A binder at this site on a bacterial YdhG-like domain-containing protein faced a mixed chemical problem. The target's strands and loops presented tyrosine rings, basic side chains and polar backbone groups close together, so any surface that covered the rings also had to accommodate their charged and hydrogen-bonding neighbours. All structures and effects on binding described here were computed, not measured.

Target sequence: MERLSKDKQVQKFLEEMMKTDNKKFIILESIRNVVYTNNEKTKERIMYGGIMFSAEKDWGGIYVYKNHISFEFSEGFKLNDPENLLQGTGNKRRHLKLKSVSEISDKKVDFFVKQTLLF

Starting 73-residue minibinder: MNDILAGSKFGELSLEEQKEVVEQYVKELFAEGKTAEEIMVAVIKILNNKDNDYTDDLFSHARGVAEAIEENQ

Computed backbone of the complex, before any changes:
Amino acid sequence: MERLSKDKQVQKFLEEMMKTDNKKFIILESIRNVVYTNNEKTKERIMYGGIMFSAEKDWGGIYVYKNHISFEFSEGFKLNDPENLLQGTGNKRRHLKLKSVSEISDKKVDFFVKQTLLF
Amino acid sequence: MNDILAGSKFGELSLEEQKEVVEQYVKELFAEGKTAEEIMVAVIKILNNKDNDYTDDLFSHARGVAEAIEENQ
Repeated sequence: MERLSKDKQVQKFLEEMMKTDNKKFIILESIRNVVYTNNEKTKERIMYGGIMFSAEKDWGGIYVYKNHISFEFSEGFKLNDPENLLQGTGNKRRHLKLKSVSEISDKKVDFFVKQTLLF
Repeated sequence: MNDILAGSKFGELSLEEQKEVVEQYVKELFAEGKTAEEIMVAVIKILNNKDNDYTDDLFSHARGVAEAIEENQ
């Protein structure tokens, strides 16, 4: 595990995922690396069985499903999305469906995280 | 409403009808005394048993319902 969590419940969740579903763990680790590379002070906690990220307020989260991982942006409707990569039918929330580590690059996770955390 | 959510007919519904079914399930679990965390874990389990393109939207909708109920308590 390359990046430990300061939150004990998040750390336990990551350790259990690493043991039980390494493919999904690698996706989770890669998302967290993108998040913390852009802002080392980002807070995280367990919420609704997933990882919630916050700065001044909750801005996004990771949710684990049977066949994919969802990276959700709480106000994803505000993000610039010229390639129409974000999905979601709600008023504010948008998400990216991630099935492999390569999709973190293919679906521009860094691009959306930068908009959320830096601008 | 739970029978529809658990059964094969759920996938035949429109997205809006699926949202209504999931919303009613959330409300029923609150009435049974479940916490929002327990409810959303239960929702994920049921949605993961479906081969459904709308899983993320249904989860997000259910989450919005649970948050609204907690704010009114």

Each mutant was built on, and compared with, the best design so far, termed the template.

The first mutant was I44→Q/N48→S, in binder helix 3. Both original residues lay against target Y65, and N48 also touched target K66 and hydrogen-bonded to its backbone. Once these edits were made, the binder was predicted to grip far more tightly, and it became the template. Q44 kept the packing and added hydrogen bonds to target Y65 and the V64 backbone, while S48 made a backbone-to-backbone bond with K66. Glutamine probably satisfied polar groups that isoleucine could not, although neither edit was tested alone.

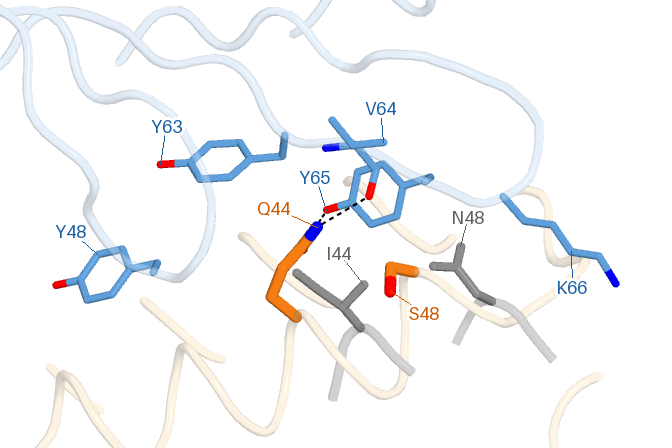
I44→Q/N48→S is shown with old side chains in gray, new ones in orange, and target Y48, Y63, V64, Y65 and K66 in blue. These views use one predicted model apiece and draw its polar contacts as dashes; the text follows the consensus of the predictions, so the two can differ.

Q44→D/R63→K replaced that glutamine and a helix 4 arginine that rested on target Y48 and R93 and formed a salt bridge with E72. When binding was computed, the pair hurt it greatly. K63 kept the salt bridge, but D44 only grazed the target and lost the glutamine's hydrogen bonds. Aspartate may have been too short, or its charge costly to bury, though the lysine could have shared the blame.

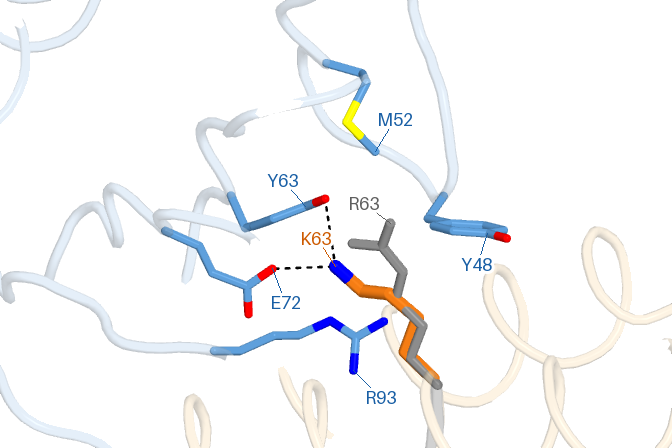
R63→K is shown with target Y48, M52, Y63, E72 and R93.

Q44→W/T55→I altered the same glutamine and a helix 4 threonine that touched target Y65. In this mutant, predicted recognition was poorer than in the template. I55 still met Y65. W44 kept a bond to the target's V64 backbone but lay against Y48 and G49 instead of Y65, and binder E37 and V41 lost contact with Y48. The bulky indole may have crowded its neighbours, but its effect was not isolated.

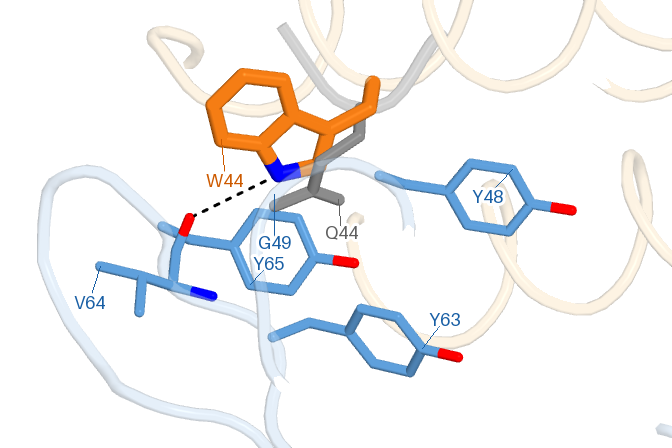
Q44→W is shown with target Y48, G49, Y63, V64 and Y65.

L47→P replaced a helix 3 leucine that leaned on target Y65. The predicted outcome was a far looser binder. P47 made no stable contact, the binder shifted on the target, and its Q44 lost the bond to the target's V64 backbone. Proline lacks a backbone amide hydrogen and probably distorted the helix.

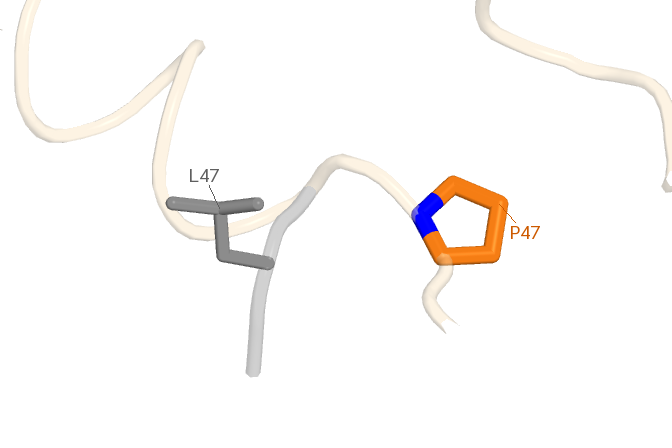
L47→P is shown with the old binder superimposed on the new pose.

M40→F changed a helix 3 methionine that sat against target Y48. Taken alone, this edit was expected to make binding much weaker. F40 still reached Y48, but binder E37 and V41 lost their contacts with it, and binder S48 left target Y65. A rigid ring apparently fitted less well than a flexible chain.

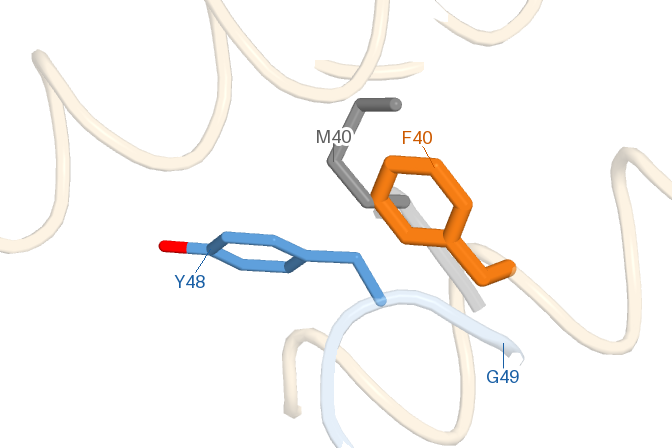
M40→F is shown with target Y48 and G49.

D51→Y/R63→Q exchanged a loop aspartate, hydrogen-bonded to target N67, and the arginine paired with target E72. With both edits made, the modelled grip was looser than the template's. Y51 lay against target K66 and N67 without the hydrogen bond, and Q63 bonded to target R93 but formed no salt bridge. Losing the charge pair was a plausible cost, even though repulsion from R93 should have eased.

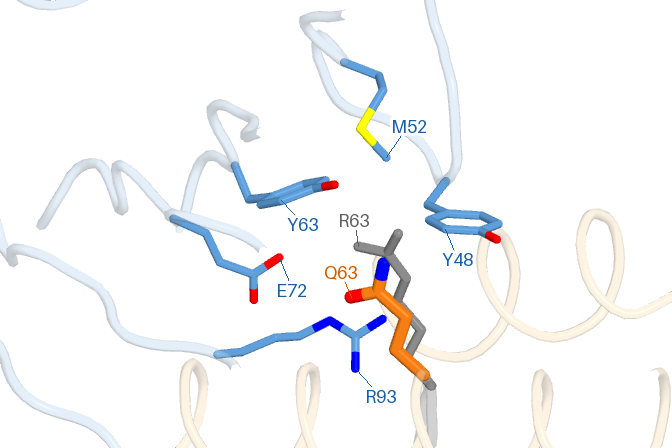
R63→Q is shown with target Y48, M52, Y63, E72 and R93.

N49→T/D51→S changed the same aspartate and a helix 3 asparagine that only brushed target K66. On evaluation, the pair neither helped nor hurt predicted binding, and it was not kept. Both new residues made only glancing contact, so the lost bond to target N67 appeared dispensable.

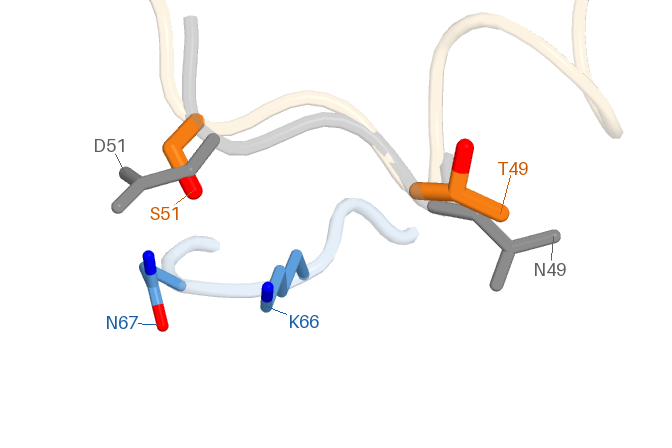
N49→T/D51→S is shown with target K66 and N67.

K50→L replaced a loop lysine in marginal contact with target K66. In this mutant, computed recognition improved, and it became the template. L50 was just as peripheral, so the contacts did not explain the gain. Removing a positive charge near a target lysine was one possible cause.

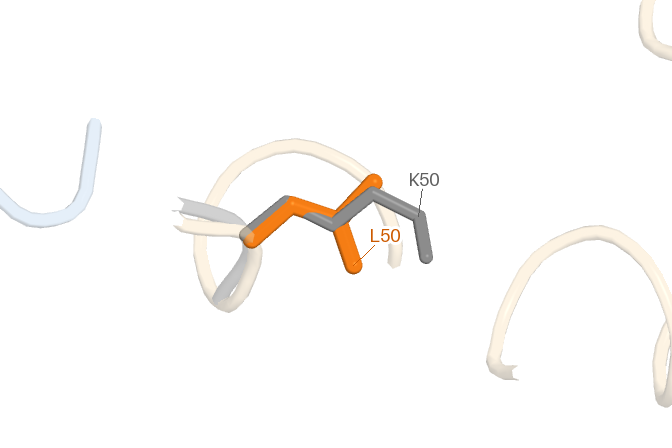
K50→L is shown in the binder loop.

S60→A changed a helix 4 serine whose backbone hydrogen-bonded to target R93. The result was a binder predicted to be looser than the template. A60 touched R93 without that bond, and binder E37 lost contact with target M47. A small polar residue probably suited the neighbouring guanidinium better than a methyl group did.

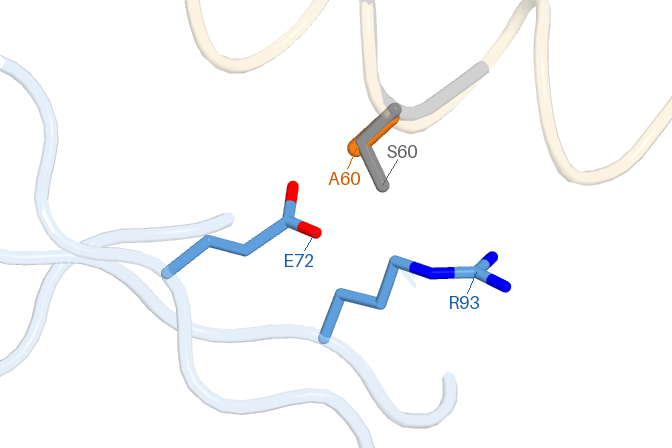
S60→A is shown with target E72 and R93.

F59→H replaced a helix 4 phenylalanine that contacted target Y48 and Y63. On its own, the edit was expected to tighten binding, and it was carried into the template. H59 stayed against Y63 and hydrogen-bonded to the Y48 backbone, while binder E67 gained contact with Y48. Histidine apparently preserved ring packing while supplying a polar partner that phenylalanine lacked.

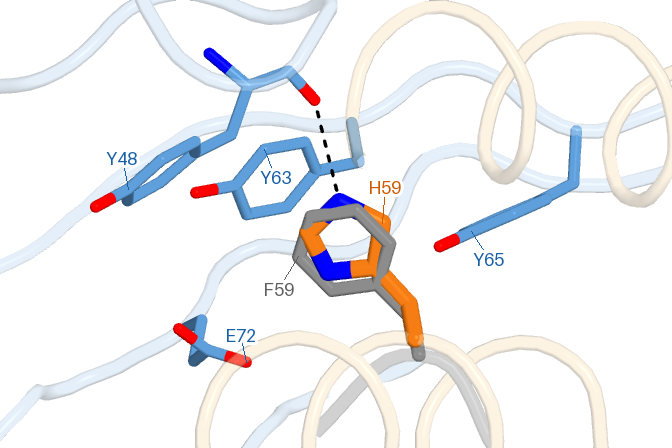
F59→H is shown with target Y48, Y63, Y65 and E72.

L47→M/D56→N altered the leucine on target Y65 and a helix 4 aspartate that hydrogen-bonded to target H68 and S70, touched H95 and formed a salt bridge with K97. Once both edits were made, the predicted grip loosened. The methionine still met Y65 and N56 kept the hydrogen bonds, but the salt bridge disappeared, as did the contact of binder E67 with target Y48. The missing charge was a likely cause, although it was not tested separately.

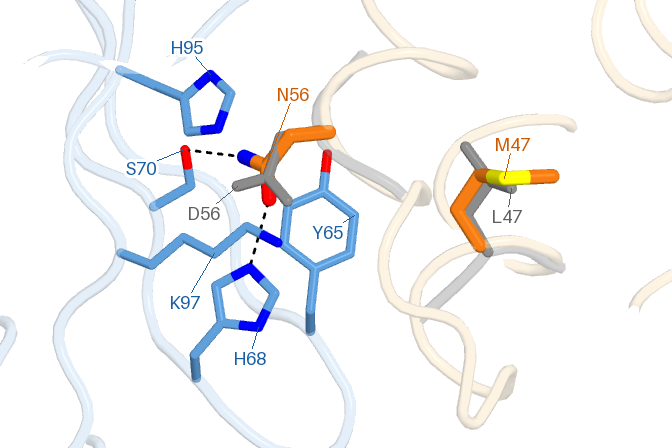
L47→M/D56→N is shown with target Y65, H68, S70, H95 and K97.

E37→H/D56→N combined the same aspartate edit with a change to a helix 3 glutamate that rested on target M47. Binding was computed for this pair, which hurt it severely. H37 still touched M47, but the salt bridge to target K97 was again absent, and binder L47 and E67 left target Y65 and Y48, respectively. The repeated loss pointed to the charge of D56, and its greater size suggested a further cost from the histidine.

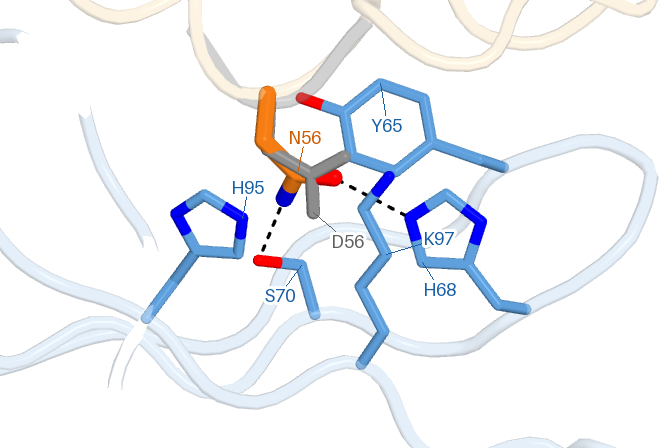
D56→N is shown with target Y65, H68, S70, H95 and K97.

L50→I changed the loop leucine that skirted target K66. In this mutant, modelled recognition was about equal to that of the template, which kept its leucine. I50 also hardly reached K66, consistent with the absence of lysine mattering more than the shape of its replacement.

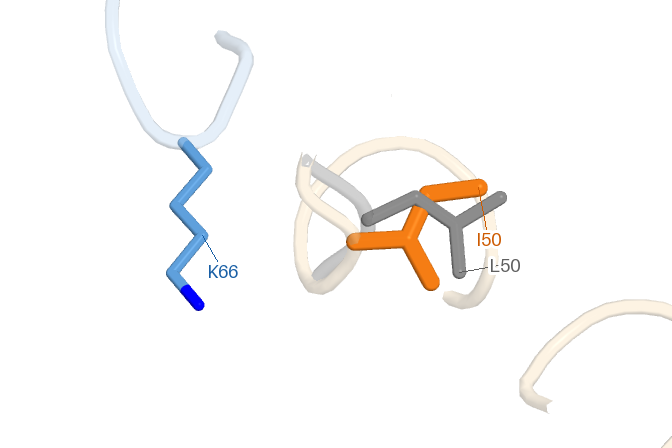
L50→I is shown with target K66.

V41→A shortened a helix 3 valine at the fringe of target Y48 and G49. The predicted outcome was a binder on par with the template, and the edit was not retained. A41 remained at the fringe, suggesting that valine's extra bulk contributed little.

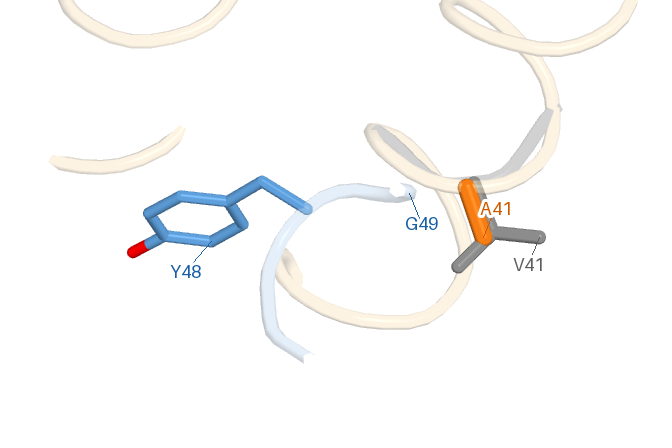
V41→A is shown with target Y48 and G49.

V41→A/D53→P repeated that edit and replaced a loop aspartate whose backbone bonded to target K97. Taken together, the edits were expected to leave binding about as tight, and the template stood. P53 kept the backbone bond, which presumably did not need the aspartate side chain. Binder Q44 lost its contacts with target Y63 and Y65, perhaps offset by binder S48 settling against Y65.

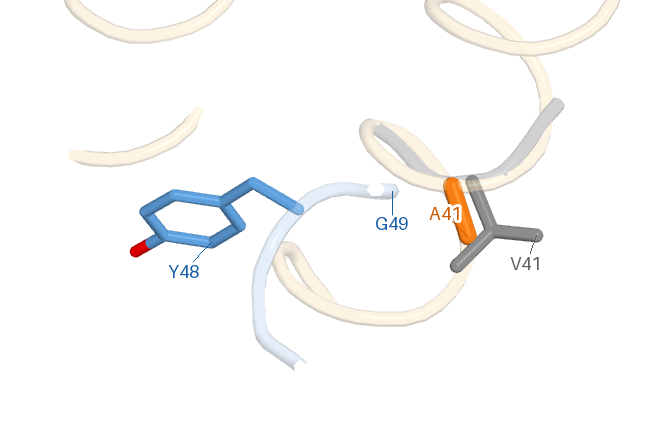
The V41→A edit of this pair is shown with target Y48 and G49.

N49→K placed a positive charge at the helix 3 position that brushed target K66. With this edit made, the binder was predicted to grip about as tightly as the template, which stayed unchanged. K49 scarcely reached the target, which may explain why its charge was tolerated. Binder Q44 again lost its contacts with target Y63 and Y65 but kept its bond to the V64 backbone, hinting that this bond mattered more.

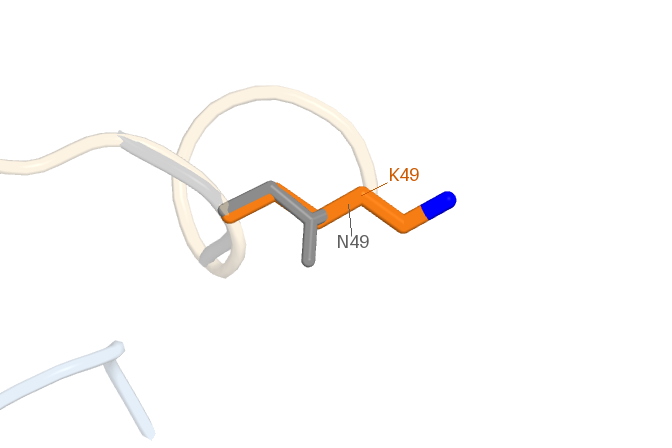
N49→K is shown in binder helix 3.

The best design overall carried I44→Q/N48→S/K50→L/F59→H. It was predicted to bind far better than the starting design, and its interface was modelled with confidence.

Final sequence: MNDILAGSKFGELSLEEQKEVVEQYVKELFAEGKTAEEIMVAVQKILSNLDNDYTDDLHSHARGVAEAIEENQ

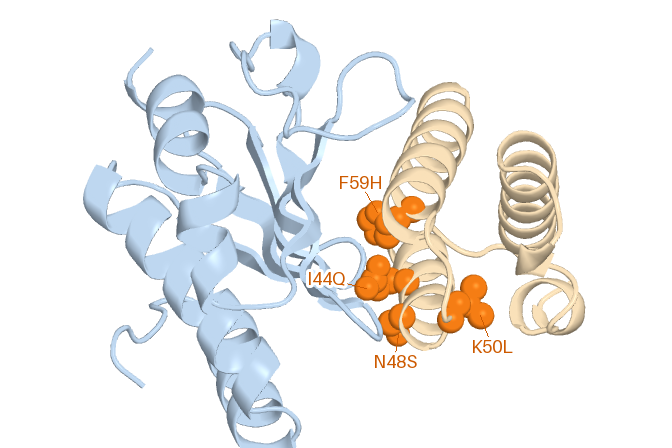
The whole final complex is shown with the target in pale blue, the binder in pale orange, and side chains that differ from the start as orange spheres.

Overall, the predictions favored a binder whose helices 3 and 4 covered the target's tyrosines while hydrogen-bonding to the adjacent backbone. Glutamine at binder position 44, introduced together with serine at 48, and histidine at 59 served this purpose, supported by flexible M40 on target Y48 and aliphatic L47 on target Y65. On the charged side, they favored an acidic binder residue at 56 facing target K97, a small polar one at 60 beside target R93, and probably arginine at 63 facing target E72, although the evidence for both salt bridges came from paired edits. Leucine or isoleucine was preferred to lysine at binder position 50, whereas positions 41, 49, 51 and 53 tolerated some change. The predictions argued against proline at binder position 47, phenylalanine at 40 and alanine at 60 and, less directly, against aspartate or tryptophan at 44, histidine at 37, and neutralizing 56 or 63.